# Recognition of a DUF433 domain by an antibody Fv

The target was a DUF433 domain-containing protein from Planctomycetia.

Target sequence: MPGSVPSARERTAWFLGTPALWPAWPFLPLVRRSQRRLELGVMIDSRSLGLTGRSATVFLANLLALPATLNEFLALPRETFDSAEEVAGAGWCVD

Starting Fv, numbered sequentially along each chain: VH: QVQLVQSGAEVKKPGASVKVSCKASGYKSFLASLNWVRQATGQGLEWMGWMFPESGLTGYAQKFQGRVTMTRNTSISTAYMELSSLRSEDTAVYYCARERINPRLRRRDGMDVWGQGTTVTVSS VL: QSVLTQPPSVSAAPGQKVTISCSGSSSNIGIFGVYWYQQLPGTAPKLLIYSNSNRASGIPDRFSGSKSGTSATLGITGLQTGDEADYYCGTRDSSALGKWVFGGGTKLTVL

Backbone model:
């Protein structure tokens, strides 16, 4: 295939940066495979929640088991990145 | 059991504004949003916008940008749609409709609960 | 203008089968799938089908939905006079920044 075809990682980064296309907006469930485990994450469109941060943040959470309130969600453990490209580079994929 | 109950019919003159309310009963969900959809007599459905009650976030159809405002009062579980600078072509039935995010399917379920509709008539 | 194209009307006799088509594009049905709503005369719309083929709660199995690429079909078998209604397809559209759009609607007449 020609070099103009985006890689899976590039497509992931683009999708992460395009919240209006997320099927479950304002949430996007993510998964990352490590040696012996599957890690679950959730990104949130920070604009939709009034957050002013520019960092891409992956909350370590399962979409099936989100907390009841926004404040509880924002208090979850998380990984913070500078960009969607860094989220994808860390191995996060759209679940 | 979720119900959406809308305010009563309104008659307005051109240039005025209208504010339609939509009260949710039996409904509380972090994953829910409210849509507003209108329908002129003998016409199809026209989506106007959505609002997430938890955050207050809104998104409006381009046609209504600048004329529509969607808000809520969470203490009384009520959402509002205000349309300004009314014209005769704004005469329609206005519906609020709930949409939920399905965490199992990881996508939105569409508009599964609808209010009864509010008729707005704009005439001189 | 509707970005989703539906026939303006269809008709059939009680007991028969009809299909109602919805033609979209890769920017809408192709990405987000399709949703179907029934609007009986004088009432609010009611969700029939979500995410292409899933029936909403309480919808009988004589209503079915399918999608092929960027087109979708609502099927109704065993037609009843109470099915006489307007039927709308709906989806989200990436060209509209992921916001909802509806088809123009199809009036079903049961003869």
């Amino acid at each position: 295939m020609p070099g103009s075809v985006p890689s899976a990682r590039e497509r992931t980064a683009w999708f992460l940066g395009t919240p209006a296309l997320w099927p479950a907006w304002p949430f996007l469930p993510l998964v990352r495979r490590s040696q012996r485990r599957l890690e679950l994450g959730v990104m949130i469109d920070s604009r939709s929640l009034g957050l002013t941060g520019r960092s891409a943040t992956v909350f370590l959470a399962n979409l099936l088991a989100l907390p009841a309130t926004l404040n509880e969600f924002l208090a979850l453990p998380r990984e913070t990145f500078d960009s969607a490209e860094e989220v994808a580079g860390a191995g996060w994929c759209v679940d | 059991q979720v119900q959406l109950v809308q305010s009563g019919a309104e008659v307005k003159k051109p240039g005025a504004s209208v504010k339609v309310s939509c009260k949710a009963s039996g409904y509380k969900s972090f994953l829910a949003s409210l849509n507003w959809v209108r329908q002129a007599t003998g016409q199809g459905l026209e989506w106007m916008g959505w609002m997430f009650p938890e955050s207050g976030l809104t998104g409006y159809a381009q046609k209504f940008q600048g004329r529509v405002t969607m808000t809520r009062n969470t203490s009384i579980s009520t959402a509002y749609m205000e349309l300004s600078s009314l014209r005769s072509e704004d005469t329609a039935v206005y519906y609020c409709a709930r949409e939920r995010i399905n965490p199992r399917l990881r996508r939105r379920d569409g508009m599964d609960v609808w209010g009864q509709g509010t008729t707005v008539t704009v005439s001189s | 203008q509707s970005v989703l194209t539906q026939p303006p009307s269809v008709s059939a006799a009680p007991g028969q089968k009809v299909t109602i088509s919805c033609s979209g594009s890769s920017s809408n049905i192709g990405i987000f799938g399709v949703y179907w709503y029934q609007q009986l005369p004088g009432t609010a719309p009611k969700l029939l089908i979500y995410s292409n083929s899933n029936r909403a709660s309480g919808i009988p199995d004589r209503f079915s939905g399918s999608k092929s690429g960027t087109s979708a079909t609502l099927g109704i078998t065993g037609l009843q006079t109470g099915d006489e209604a307007d039927y709308y397809c709906g989806t989200r559209d990436s060209s509209a920044l992921g916001k909802w759009v509806f088809g123009g609607g199809t009036k079903l007449t049961v003869l």

All structures and outcomes described here were predicted by computation, and none was measured.

## CDR-H3 and the target's Pro23, Pro29 and Asp95

The predicted affinity of the heavy-chain R107N mutant probably stayed level with that of the starting Fv, which remained the working design. Arg107 of CDR-H3 had rested against target Pro23, whereas asparagine only grazed Pro23 and Ala24. Neighboring heavy-chain Arg108 also lost its backbone-to-backbone hydrogen bond with target Pro23. Neither interaction appeared to contribute much in this setting.

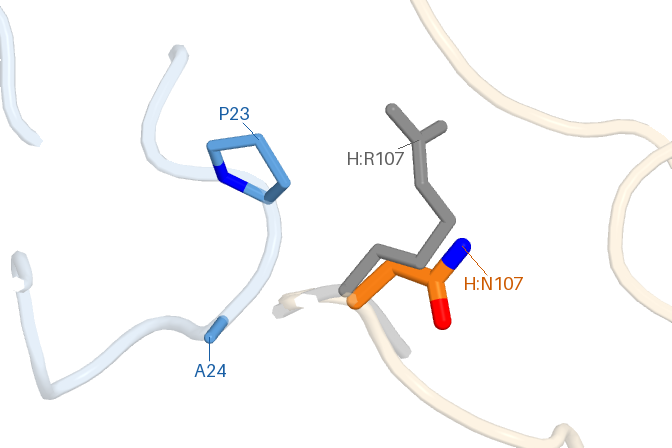
Heavy-chain R107N beside target Pro23 and Ala24, with the old side chain in gray, the new one in orange and target residues in blue. Each close-up shows one of several predicted models, with close polar atoms joined by dashes; some don't hold up in repeat predictions, and the text doesn't count them.

In the heavy-chain R106S mutant, computed binding was diminished. Arg106 had lain against target Pro29 and formed a salt bridge with target Asp95. With serine, the complex could not be modelled reliably, so there were no new contacts to interpret. A short, neutral side chain presumably could neither cover the proline ring nor pair with the carboxylate.

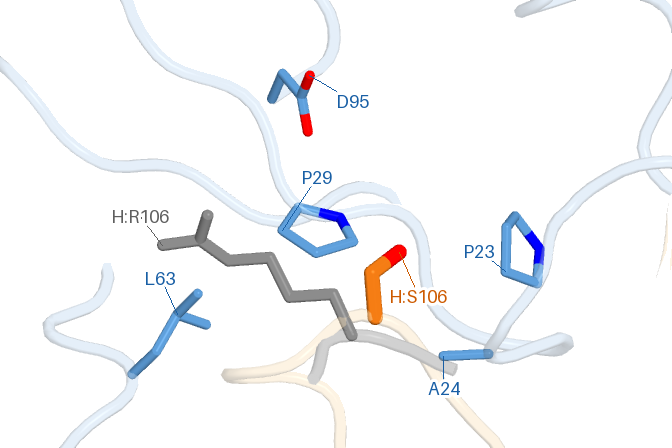
Heavy-chain R106S with target Pro29, Asp95 and nearby residues.

Heavy-chain R106I, compared with the working design, produced far looser predicted binding. Again the position of the Fv on the target was uncertain. Isoleucine offers hydrocarbon surface that might suit target Pro29, but no charge for Asp95. Together with the serine result, this suggested that the position needed arginine's reach, its positive charge or both, and Arg106 was retained.

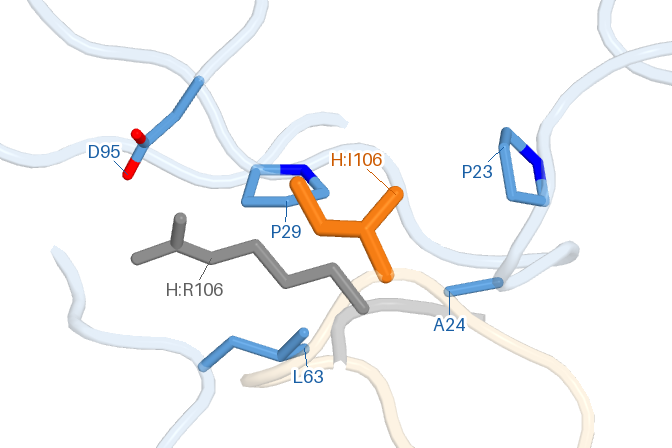
Heavy-chain R106I laid onto the working design's pose, near target Pro29, Leu63 and Asp95.

For the Fv carrying heavy-chain P103L, modelled association was favored over that of the working design. Proline at this CDR-H3 position had contacted target Leu63 and Leu64, while leucine settled against target Phe27 and Pro29. Heavy-chain Arg107 eased away from target Pro23. The longer aliphatic side chain plausibly fitted the nonpolar rings better, although removing proline's constraint on the backbone may also have helped. P103L entered the working design.

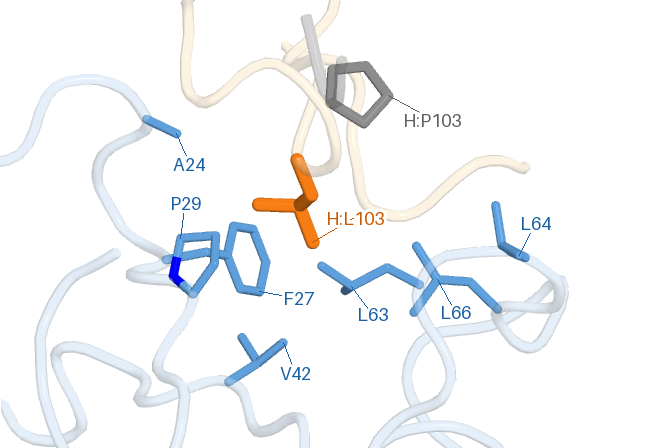
Heavy-chain P103L among target Phe27, Pro29, Leu63 and Leu64.

## The target backbone from Trp22 to Trp25

The light-chain R92N mutant was set against the new working design, and its predicted binding was judged far worse. Arg92 of CDR-L3 had made hydrogen bonds to the backbone of target Trp22 and Pro23. No dependable arrangement emerged for the mutant. Asparagine can also donate hydrogen bonds, but it was probably too short to replace a guanidinium group at the end of a long side chain.

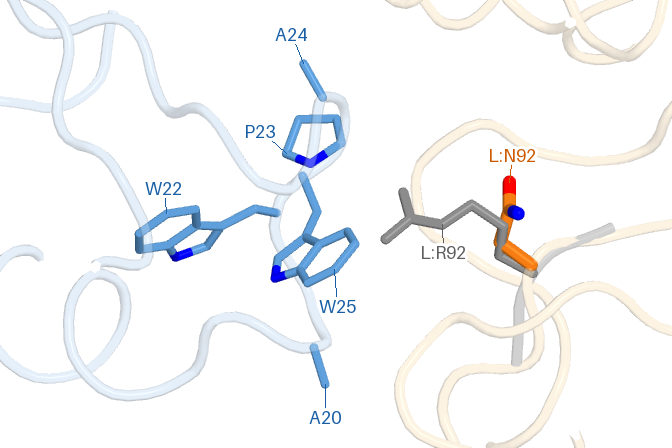
Light-chain R92N laid onto the working design's pose, beside target Ala20, Trp22 and Pro23.

With heavy-chain R108Q, binding was predicted to suffer. Arg108 of CDR-H3 had leaned on target Ala24 and hydrogen-bonded to the backbone of Trp25. Glutamine found no consistent partner, and the Fv sat differently on the target. This arginine, like light-chain Arg92, may have helped hold the target loop in register, and both were kept.

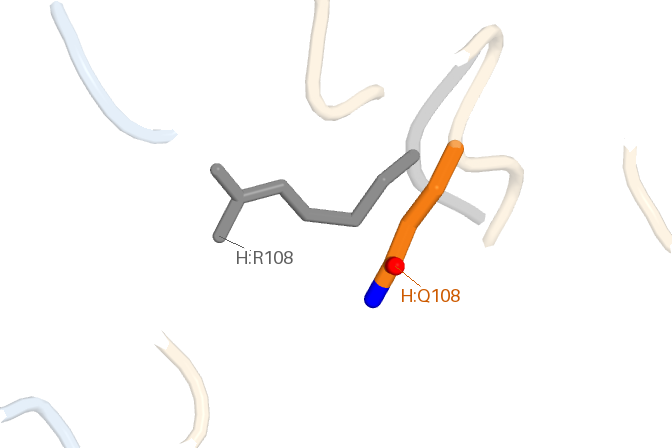
Heavy-chain R108Q, with the earlier binder laid onto the mutant's pose.

## Heavy-chain contacts at target Leu70, Leu64 and Pro23

The computed affinity of the heavy-chain E54R mutant probably sank far below that of the working design. Glu54 of CDR-H2 had contacted target Thr69 and Leu70 and formed a hydrogen bond with the Leu70 backbone. The mutant could not be placed on the target with confidence. Arginine reverses the charge, adds length and replaces a hydrogen-bond acceptor with a donor, any of which might have been unwelcome there.

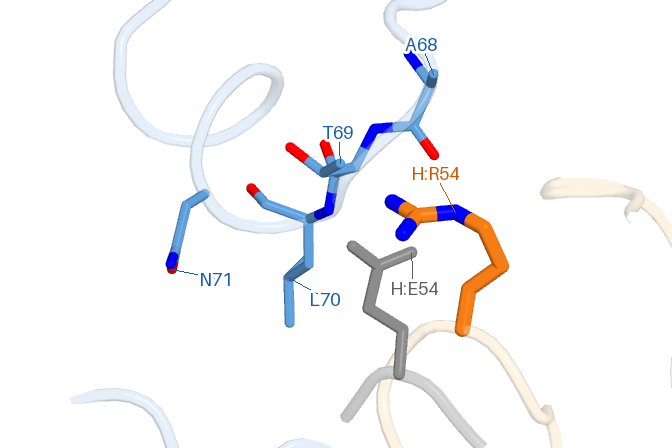
Heavy-chain E54R beside target Ala68, Thr69, Leu70 and Asn71.

In the heavy-chain R104N mutant, predicted binding was reduced. Arg104 of CDR-H3 had lain along target Leu64, which asparagine scarcely reached. A new contact between light-chain Ile31 and target Leu21 did not make up the difference. Since a leucine side chain offers no charge, the useful feature of arginine was probably its long, partly hydrocarbon stem.

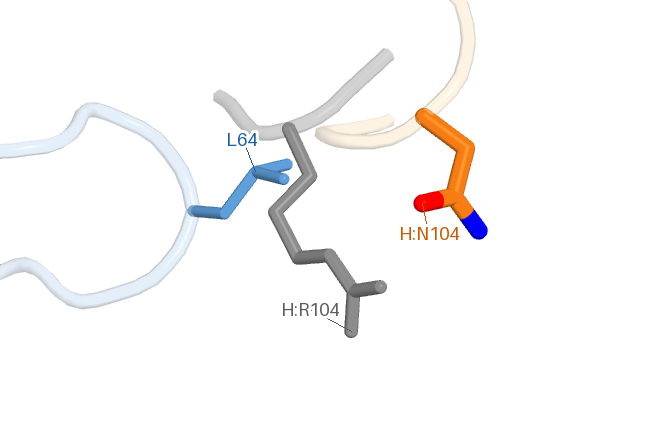
Heavy-chain R104N near target Leu64, with the earlier binder laid onto the mutant's pose.

Heavy-chain R107W gave looser modelled binding than the working design. Arg107 by then only brushed target Pro23 and Ala24, and tryptophan did no more despite its large ring. Meanwhile, heavy-chain Arg108 lost its contact with target Ala24. As the smaller asparagine had been tolerated earlier, rigid bulk may have disturbed the neighboring residue without adding useful surface. The working design still carried P103L alone.

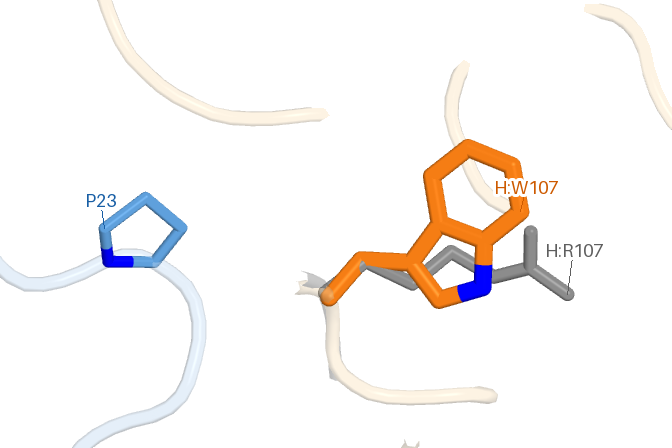
Heavy-chain R107W beside target Pro23.

## CDR-L3 and the target's Ala20 and Trp25

For the Fv carrying light-chain L97P, predicted association was strongly favored over that of the working design. Leu97 had made only glancing contact with target Ala20, whereas proline nestled against both Ala20 and Trp25. Heavy-chain Arg108 also came against target Trp25, light-chain Ile31 met target Leu21, and light-chain Arg92 gained a hydrogen bond to the backbone of target Ala20. In exchange, packing was lost between heavy-chain Leu57 and target Trp25, and between heavy-chain Arg106 and target Asp95.

Proline rings often sit well against aromatic side chains, and they restrict the backbone. The substitution may therefore have both supplied a direct contact and shaped CDR-L3 to the benefit of surrounding residues. L97P was carried forward.

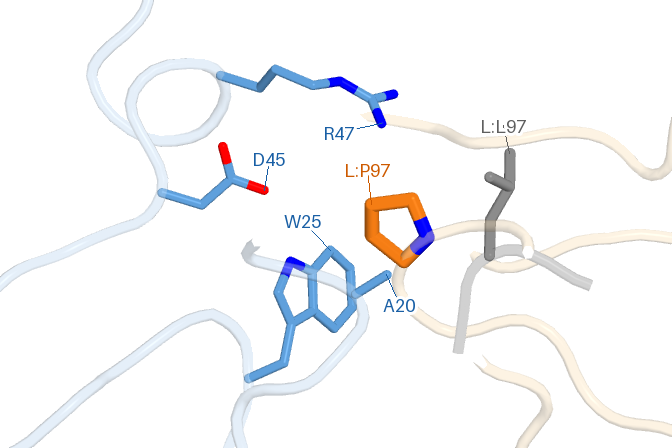
Light-chain L97P with target Ala20, Trp25, Asp45 and Arg47.

## CDR-H2 and the target's Leu70 and Leu49

The heavy-chain E54L mutant was compared with this working design, and its computed binding was judged equivalent. Leucine preserved the contact with target Leu70 but gave up glutamate's hydrogen bond to its backbone. Neither that bond nor the negative charge seemed essential, perhaps because nonpolar contact compensated. The earlier E54R result thus more likely reflected arginine's own charge or size. Glu54 stayed.

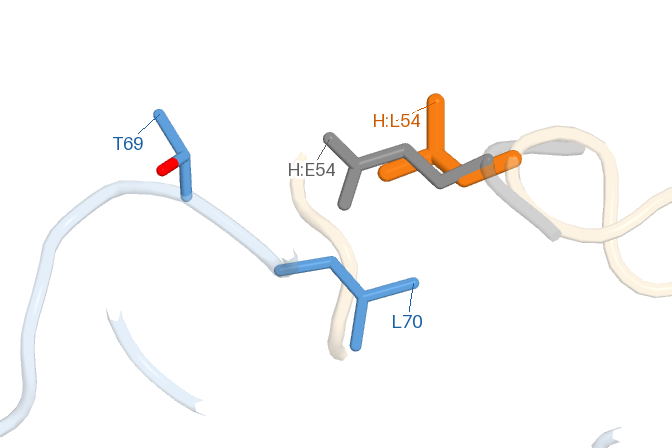
Heavy-chain E54L beside target Thr69 and Leu70.

With heavy-chain L57G, predicted binding improved. Leu57 had pressed against target Ser48, while glycine only skimmed Ser48, Leu49 and Gly50. Nearby heavy-chain Ser55, however, gained a hydrogen bond to the backbone of target Leu49. Removing the side chain, or adding glycine's flexibility, plausibly let CDR-H2 approach closely enough to form it, so that less contact at one position allowed a better fit for the loop. L57G joined the working design.

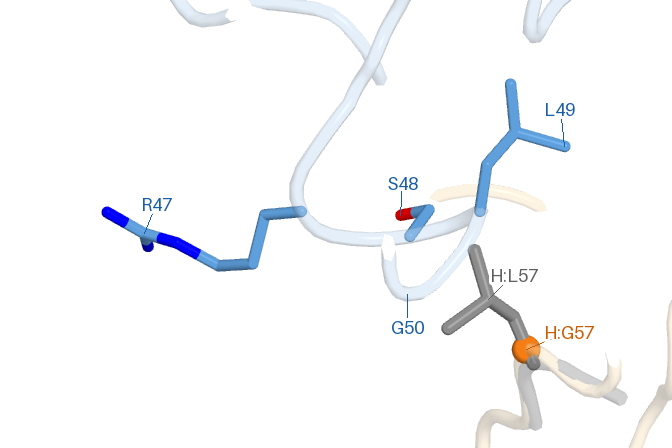
Heavy-chain L57G beside target Arg47, Ser48, Leu49 and Gly50.

## The nonpolar surface around target Phe27 and Leu63

The expected affinity of the heavy-chain R104M mutant probably matched that of the working design. Arg104 at this stage contacted target Leu63, and methionine reached both Leu63 and Leu64. Set beside the loss with asparagine, this supported the inference that length and nonpolar surface mattered more here than charge. The substitution was not adopted.

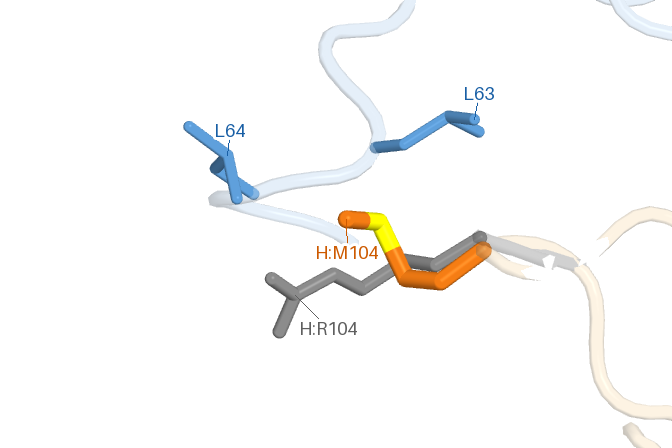
Heavy-chain R104M with target Leu63 and Leu64.

In the heavy-chain F30M mutant, modelled binding was preserved. Phe30 of CDR-H1 had touched target Phe27, Ala68, Thr69, Leu70 and Phe73, and methionine retained all but Ala68. Heavy-chain Phe52 traded contact with target Trp25 for Phe27, and heavy-chain Arg104 left target Leu63. A flexible hydrophobic side chain apparently filled this site about as well as an aromatic ring, and Phe30 remained.

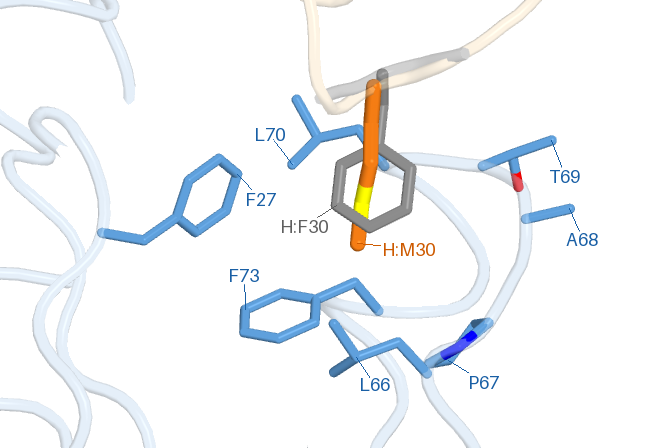
Heavy-chain F30M among target Phe27, Ala68, Thr69, Leu70 and Phe73.

Heavy-chain I101Y produced looser predicted binding than the working design. Ile101 of CDR-H3 had fitted against target Ala24 and Phe27. Tyrosine kept both and extended to target Leu63, but heavy-chain Leu103 lost its contacts with target Phe27 and Pro29, and heavy-chain Arg104 lost target Leu63. The larger ring probably crowded out well-placed neighbors, and isoleucine was kept.

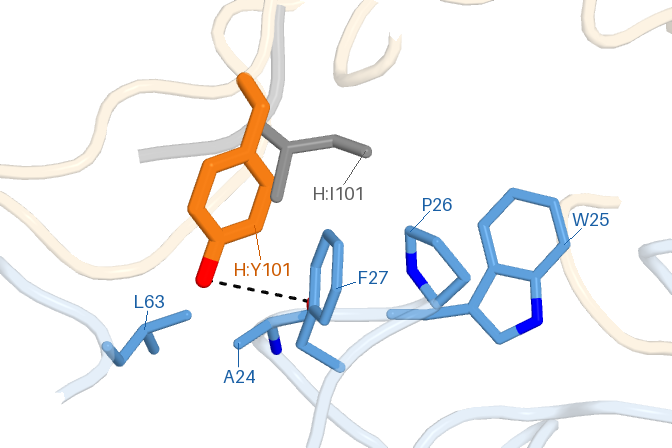
Heavy-chain I101Y near target Ala24, Phe27 and Leu63.

## The interface as a whole

The best design overall combined heavy-chain P103L and L57G with light-chain L97P. It was predicted to bind far better than the starting Fv, and its interface was modelled with confidence.

Final Fv: VH: QVQLVQSGAEVKKPGASVKVSCKASGYKSFLASLNWVRQATGQGLEWMGWMFPESGGTGYAQKFQGRVTMTRNTSISTAYMELSSLRSEDTAVYYCARERINLRLRRRDGMDVWGQGTTVTVSS VL: QSVLTQPPSVSAAPGQKVTISCSGSSSNIGIFGVYWYQQLPGTAPKLLIYSNSNRASGIPDRFSGSKSGTSATLGITGLQTGDEADYYCGTRDSSAPGKWVFGGGTKLTVL

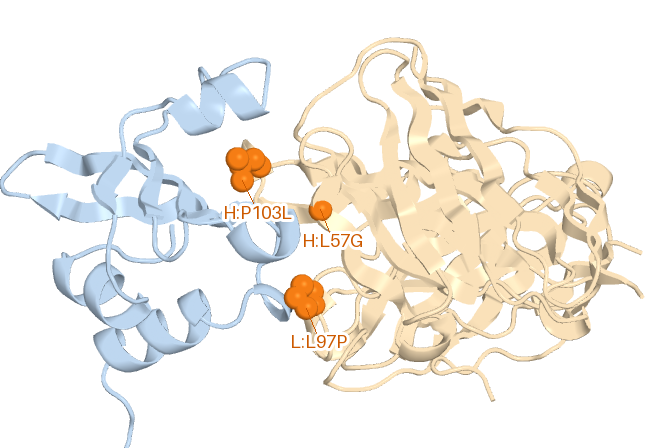
The final complex, with the target in pale blue, the binder in pale orange and the side chains that differ from the start as orange spheres.

The predictions favored a binder that covered the target's Trp25, Phe27 and Pro29 with well-fitted nonpolar side chains. Light-chain Pro97 and heavy-chain Ile101 and Leu103 served this purpose, as did phenylalanine or methionine at heavy-chain position 30. Heavy-chain Leu31, Trp50 and Phe52 also lined this surface but were never varied. Arginine was preferred at heavy-chain position 106, facing target Asp95, and at heavy-chain 108 and light-chain 92, along the target backbone from Ala20 to Trp25. Elsewhere in the heavy chain, the models favored a long side chain at 104, glutamate or leucine at 54, and glycine at 57. They disfavored shorter, neutral replacements for the anchoring arginines and, in the heavy chain, asparagine at 104, arginine at 54 and bulky aromatic rings at 101 or 107.